# Reshaping a nanobody against uroporphyrinogen decarboxylase

The target was uroporphyrinogen decarboxylase from Methanosarcinales.

Target sequence: MKEHRKEYRKHVGNSFEREIPLIAGMEGPLTLFTHLVEVKNCLIWGIKKPDYFNVFMDICTEICIEYANSLFDHGVDALCIPDGGLTGSRMMPSSTLENSIKPFYKRLCKKVKGPKILHICGDIESSLKTLSECGFDAISIEEKVSIRAAKDAIGDRARLIGNVSPSKTLLFGTPDAVKAEAKKCLLGGVDILAPGCGIAPWTPLANIKALLDARNEWYDEKN

Starting nanobody, numbered sequentially along the chain: QVQLVESGGGLVQAGGSLRLSCTASGYSVSRLAFAWYRQAPGKERELVAAIRTSGKTTYADSVKGRFTISRDNTKNTVSLQMDSLKPEDTAVYYCNARKLIFDILGYERFWGQGTQVTVSS

Predicted complex (target, then binder):
């Protein structure tokens, strides 16, 4: 056991020969901003004090860039960035997304040296076009957002990931229900089939396998 | 379609230097991880040096301090500077690129044809 772990660490330390990509998660700059100040203040400043908002976004964005590049330096292949603070941005003027969020996301995407997935919480369909212009390689959405509508908004600017329900379908559904919902996502034009959000710990393994089987059946039938 | 073309191999005396170059076409080298491998007669192919998309480099113990891998995004090339060459460095050297494929969350790899490096004593 210990000898196998030593050999595994030795091979993992040489990340180029790894057979399976490593994807790491990290929080985005807007979420980090809400950790530095209360969410209420973040929202108020987005409306009344954009100079304050931009100062904190600038700081948080630089921290996220540095952390992200450290992860890539240590052999991470891609990042998933759930920026939960985007849900709160709907309570701000639309100009806040364009003037006080988009420019910092563009900076992050330019300065981070590897593939980036933005995970968007909630019903944020109206923001997708603007977010797709930031340079993220892919955008991951929850089951509340229509795959067709999201694909139309994003176009070819990013890949679309999602969005089989992690609770209704993966946790509480059957393998047949998982396959049906997965096929609906694929027919709608999703680029990468995935759960819409994190999988619950007690999710039946049969349902996880059904998700994978649906993806494989789709590509086999296309051939 | 990523294509890799190697150059710079040849015959050199022990203690000499060579610079290998790998020119990529069909894709930006800034989006790929690269490595140089070598294979001597009767031996298994071994990793010599690698450079991640981030620019971070790694080296086999046998070449540390003598070899330097680098990437030039404007020329779309990856190079291996080989200094203080030894007869033990004699091998066919291969350039290898690794691309992350989002659609399957897997890797796709591309190989060059190889270039011979011969170090005479």
């Amino acid at each position: 056991m210990k000898e196998h772990r030593k050999e595994y660490r030795k091979h993992v330390g040489n990340s180029f020969e790894r057979e399976i990509p490593l994807i790491a998660g990290m929080e985005g700059p807007l979420t980090l901003f809400t950790h530095l100040v209360e969410v209420k203040n973040c929202l108020i400043w987005g409306i009344k004090k954009p100079d304050y908002f931009n100062v904190f976004m600038d700081i948080c964005t630089e921290i996220c860039i540095e952390y992200a590049n450290s992860l890539f330096d240590h052999g991470v292949d891609a990042l998933c960035i759930p920026d939960g603070g985007l849900t709160g941005s709907r309570m701000m003027p639309s100009s806040t997304l364009e003037n006080s969020i988009k420019p910092f996301y563009k900076r992050l995407c330019k300065k981070v040296k590897g593939p980036k997935i933005l995970h968007i919480c909630g019903d944020i369909e109206s923001s997708l076009k603007t977010l797709s212009e930031c340079g993220f390689d892919a955008i991951s959405i929850e089951e509340k957002v229509s795959i067709r509508a999201a694909k139309d908004a994003i176009g070819d600017r990013a890949r679309l990931i999602g969005n089989v329900s992690p609770s209704k379908t993966l946790l509480f559904g059957t393998p047949d229900a998982v396959k049906a919902e997965a096929k609906k996502c694929l027919l709608g034009g999703v680029d990468i089939l995935a759960p819409g959000c994190g999988i619950a710990p007690w999710t039946p393994l049969a349902n996880i396998k059904a998700l994978l089987d649906a993806r494989n059946e789709w590509y086999d039938e296309k051939n | 379609q990523v294509q890799l073309v190697e150059s710079g191999g040849g015959l050199v005396q022990a203690g000499g230097s060579l610079r290998l170059s790998c020119t990529a076409s069909g894709y930006s080298v800034s989006r790929l991880a690269f490595a140089w491998y070598r294979q001597a007669p009767g031996k298994e192919r071994e990793l010599v040096a690698a450079i991640r998309t981030s620019g971070k480099t790694t080296y086999a113990d046998s070449v540390k301090g003598r070899f330097t891998i680098s990437r030039d995004n404007t020329k779309n090339t990856v190079s291996l500077q080989m200094d203080s060459l030894k007869p033990e460095d004699t091998a066919v050297y291969y350039c290898n690129a690794r691309k992350l494929i989002f659609d399957i969350l897997g890797y796709e790899r591309f190989w060059g044809q190889g270039t011979q490096v011969t170090v005479s004593s």

All structures and binding outcomes here were computed predictions, not laboratory measurements.

## 1. Candidate S54->T/R98->K/L100->F

The predicted interaction of the S54->T/R98->K/L100->F candidate gained greatly in strength over the starting design. In CDR3, F100 kept leucine's contacts with target P21 and P115 and added D77 and A78, suggesting that the ring filled this surface better. K98 lost arginine's salt bridge to target D77 but gained a hydrogen bond to the R18 backbone. In CDR2, T54 stayed against target D73, giving up serine's hydrogen bond there and its contacts with F72 and K113. No swap could be credited alone, and all three entered the running best.

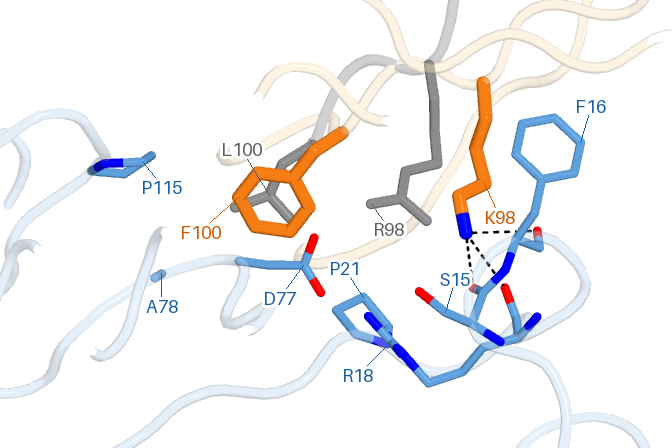
R98->K/L100->F beside target F16, R18, P21, D77 and P115, with old side chains gray, new ones orange and target residues blue. These views use one predicted model apiece and draw its polar contacts as dashes; only those that persist from model to model count as bonds in the text.

## 2. Candidate T53->Y/T58->D/F102->I

With T53->Y/T58->D/F102->I in place, the binder was predicted to outperform the running best. CDR2 position 53, previously without a stable contact, now lay against target F72, K113, G114 and P115, a plausible seat for an aromatic ring. Position 58 made no lasting contact either way. In CDR3, I102 retained target I117, A138 and R159 but left P115 and D137. The swaps were carried forward together, their separate contributions unknown.

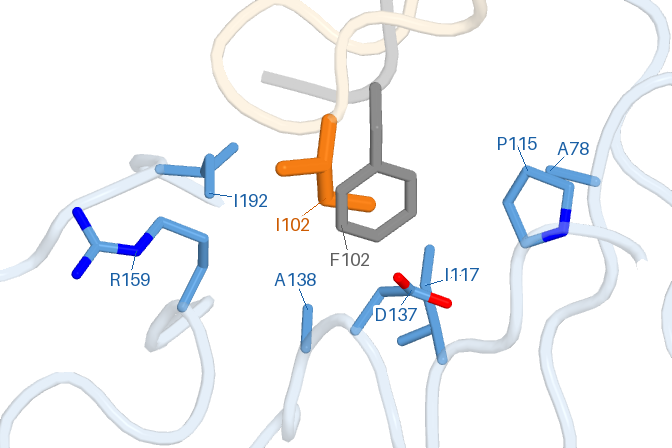
F102->I among target P115, I117, D137, A138 and R159.

## 3. Candidate G106->E

Following G106->E, the binder was expected to bind far less tightly. The CDR3 glycine had only grazed target P21, whereas glutamate rested against it. That contact did not explain the loss; perhaps the loop needed glycine's backbone freedom, or nearby target E19 repelled the acid. G106 stayed.

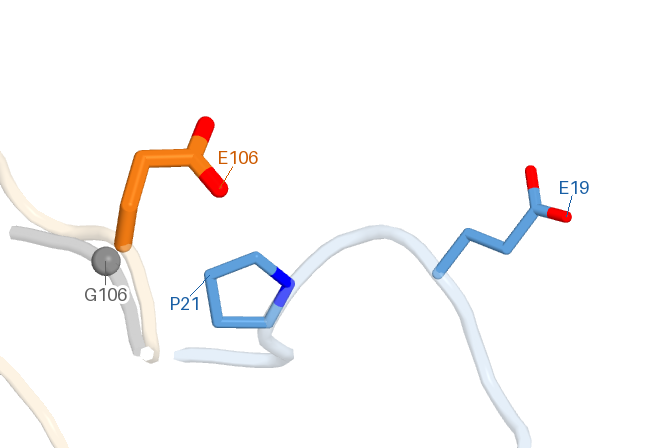
G106->E near target E19 and P21.

## 4. Candidate D103->E

In the D103->E candidate, modelled recognition of the target was about equal to that of the running best. The CDR3 aspartate had brushed target R159 and I192, and the longer glutamate met R159 more fully. The extra reach apparently added little, and D103 was retained.

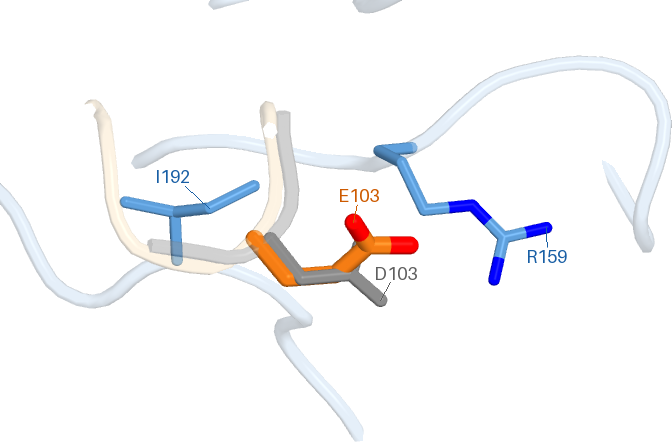
D103->E beside target R159 and I192.

## 5. Candidate K56->H

With K56->H, the binder's predicted hold on the target was essentially unchanged. Both CDR2 side chains leaned on target D73, suggesting that this contact did not require lysine's full charge. Elsewhere, binder Y107 lost touch with target I20. The swap was not adopted.

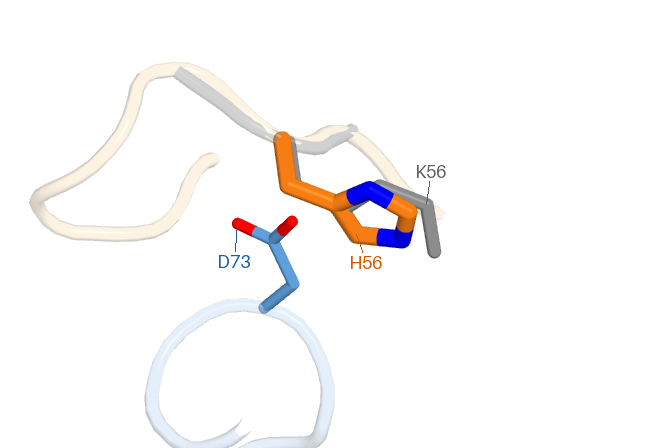
K56->H next to target D73.

## 6. Candidate A33->V

For A33->V, computed binding was stronger than that of the running best. Both CDR1 residues contacted target F16, but valine's extra methyl groups probably fitted the ring more closely. Binder A35 and K98 lost their packing against F16, while binder F100 regained target D77. Valine joined the running best.

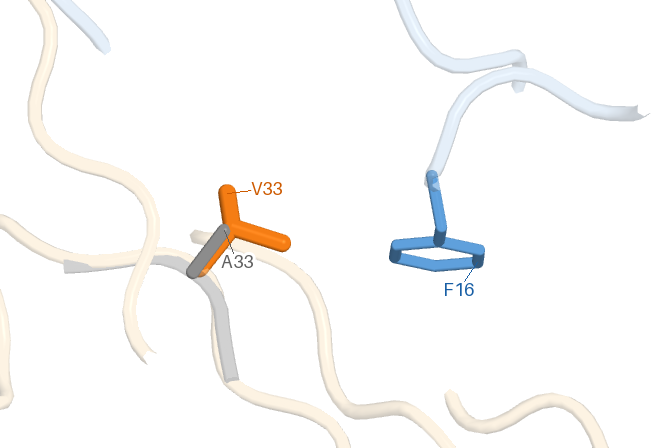
A33->V beside target F16.

## 7. Candidate F34->L/T54->L/K98->L

The modelled interaction of the F34->L/T54->L/K98->L candidate lost much strength against the running best. L98 touched target S15 but could not replace lysine's hydrogen bond to that backbone or its salt bridge with D77, present in the running best. L54 kept target N69 but lost the hydrogen bond to D73. CDR1 position 34 only skimmed target F16 in either form. Removing polar partners was a likely cost, and the set was discarded.

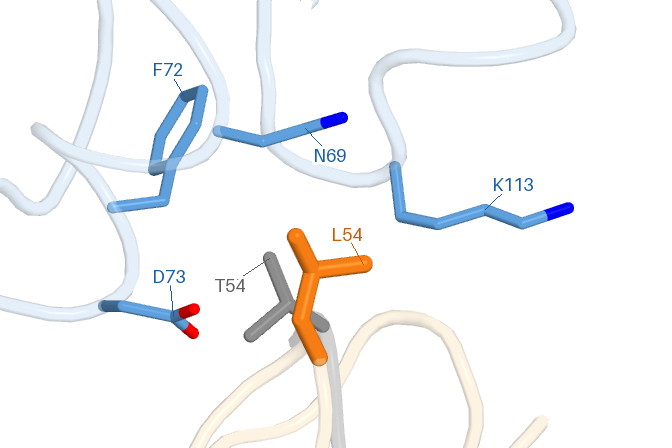
T54->L among target N69, F72, D73 and K113.

## 8. Candidate R31->T/Y53->H/Y107->D

With R31->T/Y53->H/Y107->D in place, the binder was predicted to underperform the running best by a wide margin. It could not be placed reliably, so its new contacts were unknown. Previously, R31 in CDR1 had formed a salt bridge with target D137, Y53 had covered the target patch around F72, and Y107 in CDR3 had contacted target P21 and hydrogen-bonded to the R18 and E19 backbone. Disturbing any of these might have mattered, and none of the swaps was kept.

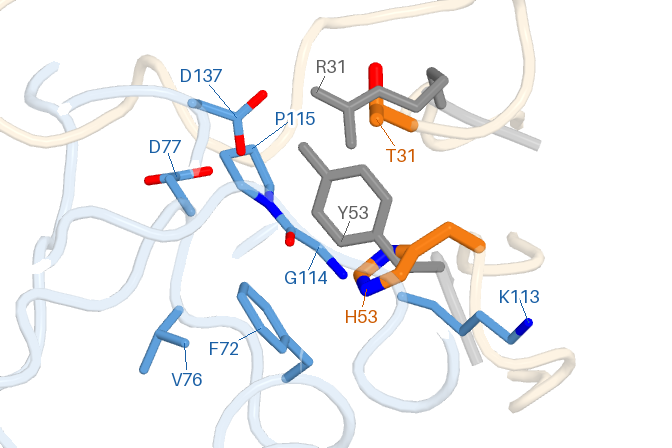
R31->T/Y53->H laid onto the earlier design's pose, near target F72, K113, P115 and D137.

## 9. Candidate L105->D

Following L105->D, the binder was expected to bind less tightly. The CDR3 leucine had nestled against I23 and I192 on the target's strands, whereas aspartate made only glancing contact with P21 and I23. A short, charged side chain presumably suited this hydrophobic surface poorly. Leucine remained.

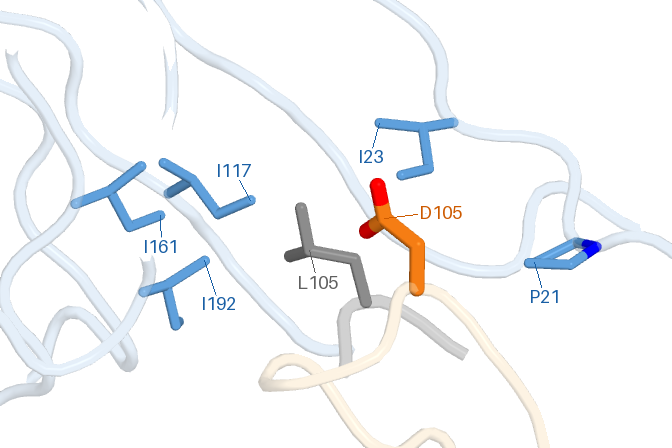
L105->D near target P21, I23 and I192.

## 10. Candidate Y107->L

In the Y107->L candidate, predicted recognition improved over the running best. Leucine gave up tyrosine's hydrogen bonds to the target backbone at R18 and E19, kept P21 and added D77. Binder F100 also recovered target P21, and binder R109 reached target E17. A compact nonpolar side chain may have let CDR3 settle well enough to outweigh the lost bonds. The swap was carried forward.

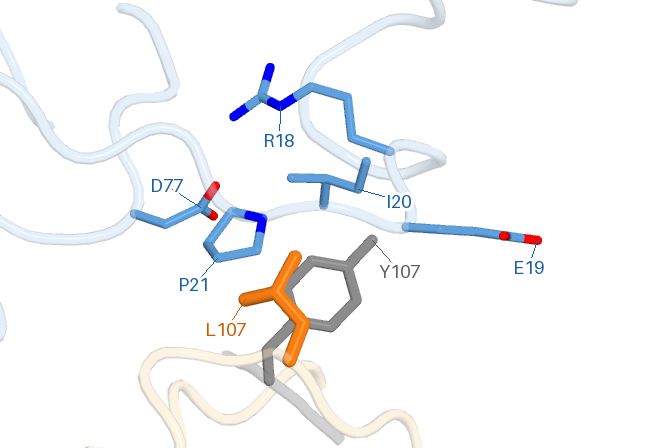
Y107->L beside target R18, E19, P21 and D77.

## 11. Candidate V33->N/L105->Y/L107->K

With V33->N/L105->Y/L107->K, the binder's modelled hold loosened sharply, and no dependable bound arrangement emerged. V33 had contacted target F16, L105 target I192, and L107 target P21 and D77. Polarity, bulk or charge at these aliphatic positions could each have spoiled the fit. The running best stood.

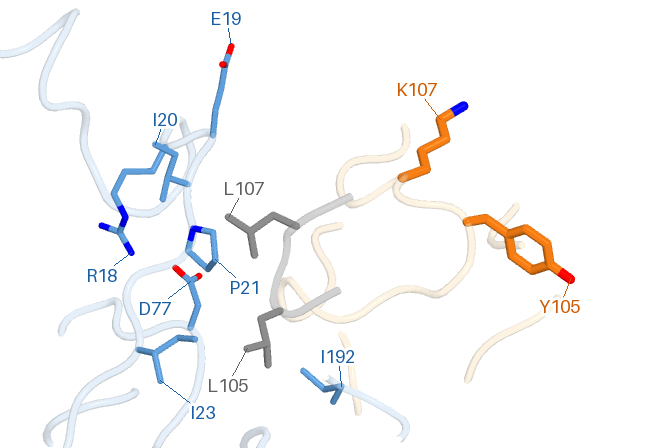
L105->Y/L107->K superimposed on the earlier design's pose, near target P21, I23, D77 and I192.

## 12. Candidate S30->E/Y53->W/R109->W

For S30->E/Y53->W/R109->W, computed binding was weaker than that of the running best. CDR1 position 30, previously unengaged, formed a salt bridge with target K113, and W53 added target D77 to tyrosine's contacts. In CDR3, however, W109 lay against target R18 and E19 without arginine's hydrogen bonds to the F16 and R18 backbone. That loss may have outweighed the additions. All three swaps were dropped.

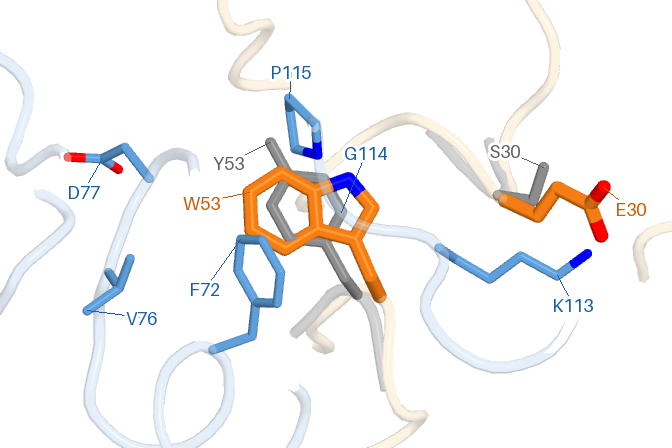
S30->E/Y53->W near target F72, D77, K113 and P115.

## 13. Candidate Y53->E/G106->L/L107->N

The predicted interaction of the Y53->E/G106->L/L107->N candidate lost a great deal of strength. Its placement was too uncertain to assign contacts. Possible causes included removing the ring from the target's F72 patch, crowding the glycine position near target P21, and replacing the leucine against P21 and D77 with a polar residue. The candidate was set aside.

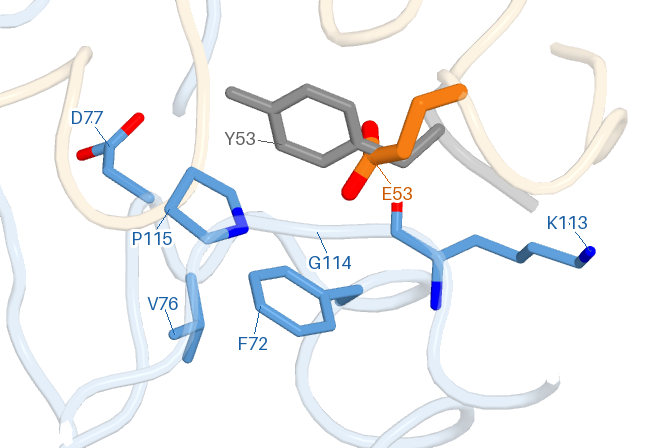
Y53->E overlaid on the earlier design's pose, beside target F72, K113, G114 and P115.

## 14. Candidate R52->Y/Y53->S/F100->L

With R52->Y/Y53->S/F100->L in place, the binder fell far below the running best in predicted binding. In CDR2, Y52 touched target G75 but lacked arginine's hydrogen bonds to S15 and the D73 backbone. Of tyrosine's partners, S53 kept only target K113, hydrogen-bonding to its backbone. L100 lost target P21 and I23 while gaining D77. Lost bonds and thinner packing were both plausible costs, and the swaps were rejected.

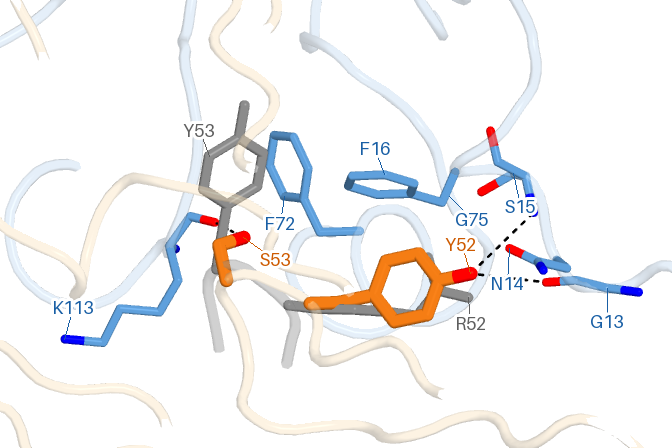
R52->Y/Y53->S among target S15, F16, F72, G75 and K113.

## 15. Candidate Y53->L/T54->I/R109->F

Following Y53->L/T54->I/R109->F, the binder was expected to bind much less tightly. L53 reached only target F72, and I54 stayed against target N69 and D73 without threonine's hydrogen bond. F109 traded arginine's backbone hydrogen bonds and contact with target E17 for contact with E19. Nonpolar surface apparently could not replace these specific interactions, and the set was not kept.

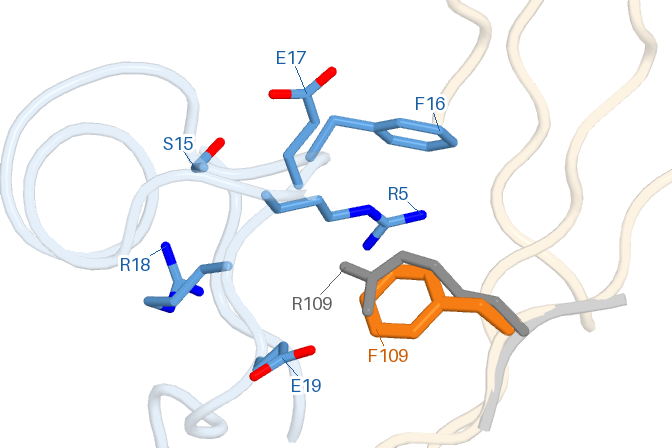
R109->F beside target F16, E17, R18 and E19.

## The resulting design

Candidate 10 was the overall best, with a confidently modelled interface and far better predicted binding than the start. It carried A33->V/T53->Y/S54->T/T58->D/R98->K/L100->F/F102->I/Y107->L.

Final sequence: QVQLVESGGGLVQAGGSLRLSCTASGYSVSRLVFAWYRQAPGKERELVAAIRYTGKTDYADSVKGRFTISRDNTKNTVSLQMDSLKPEDTAVYYCNAKKFIIDILGLERFWGQGTQVTVSS

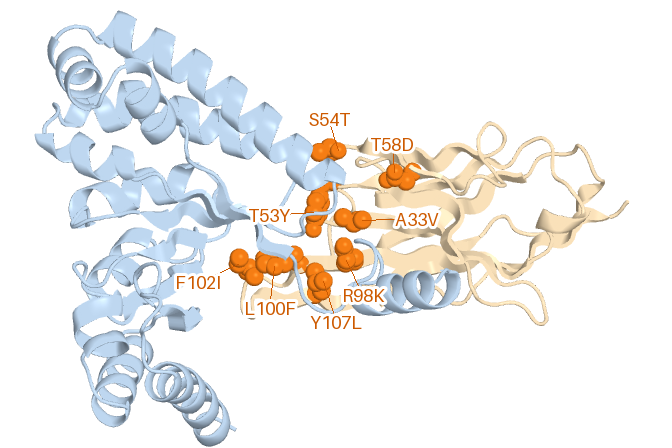
The whole final complex, with the target pale blue, the binder pale orange and side chains that differ from the start as orange spheres.

## What the predictions favored

The predictions favored aliphatic binder residues at three individually tested positions: valine at 33 against target F16, leucine at 105 against target I192, and leucine at 107 against target P21 and D77. Grouped swaps supported, less directly, tyrosine at 53 over target F72 and K113 to P115, phenylalanine at 100 by target P21 and A78, and isoleucine at 102 by target I117.

The favored design surrounded this packing with polar binder residues: R31 and K98 paired with target D137 and D77, R52 and T54 hydrogen-bonded to target D73, and R109 to the target backbone at F16 and R18. The tested swaps at binder positions 56 and 103 made little predicted difference.

The predictions argued against aspartate at binder position 105, against replacing G106 and, from grouped swaps only, against shrinking Y53 or exchanging the hydrogen-bond donors at 52, 54, 98 and 109 for aliphatic or aromatic side chains.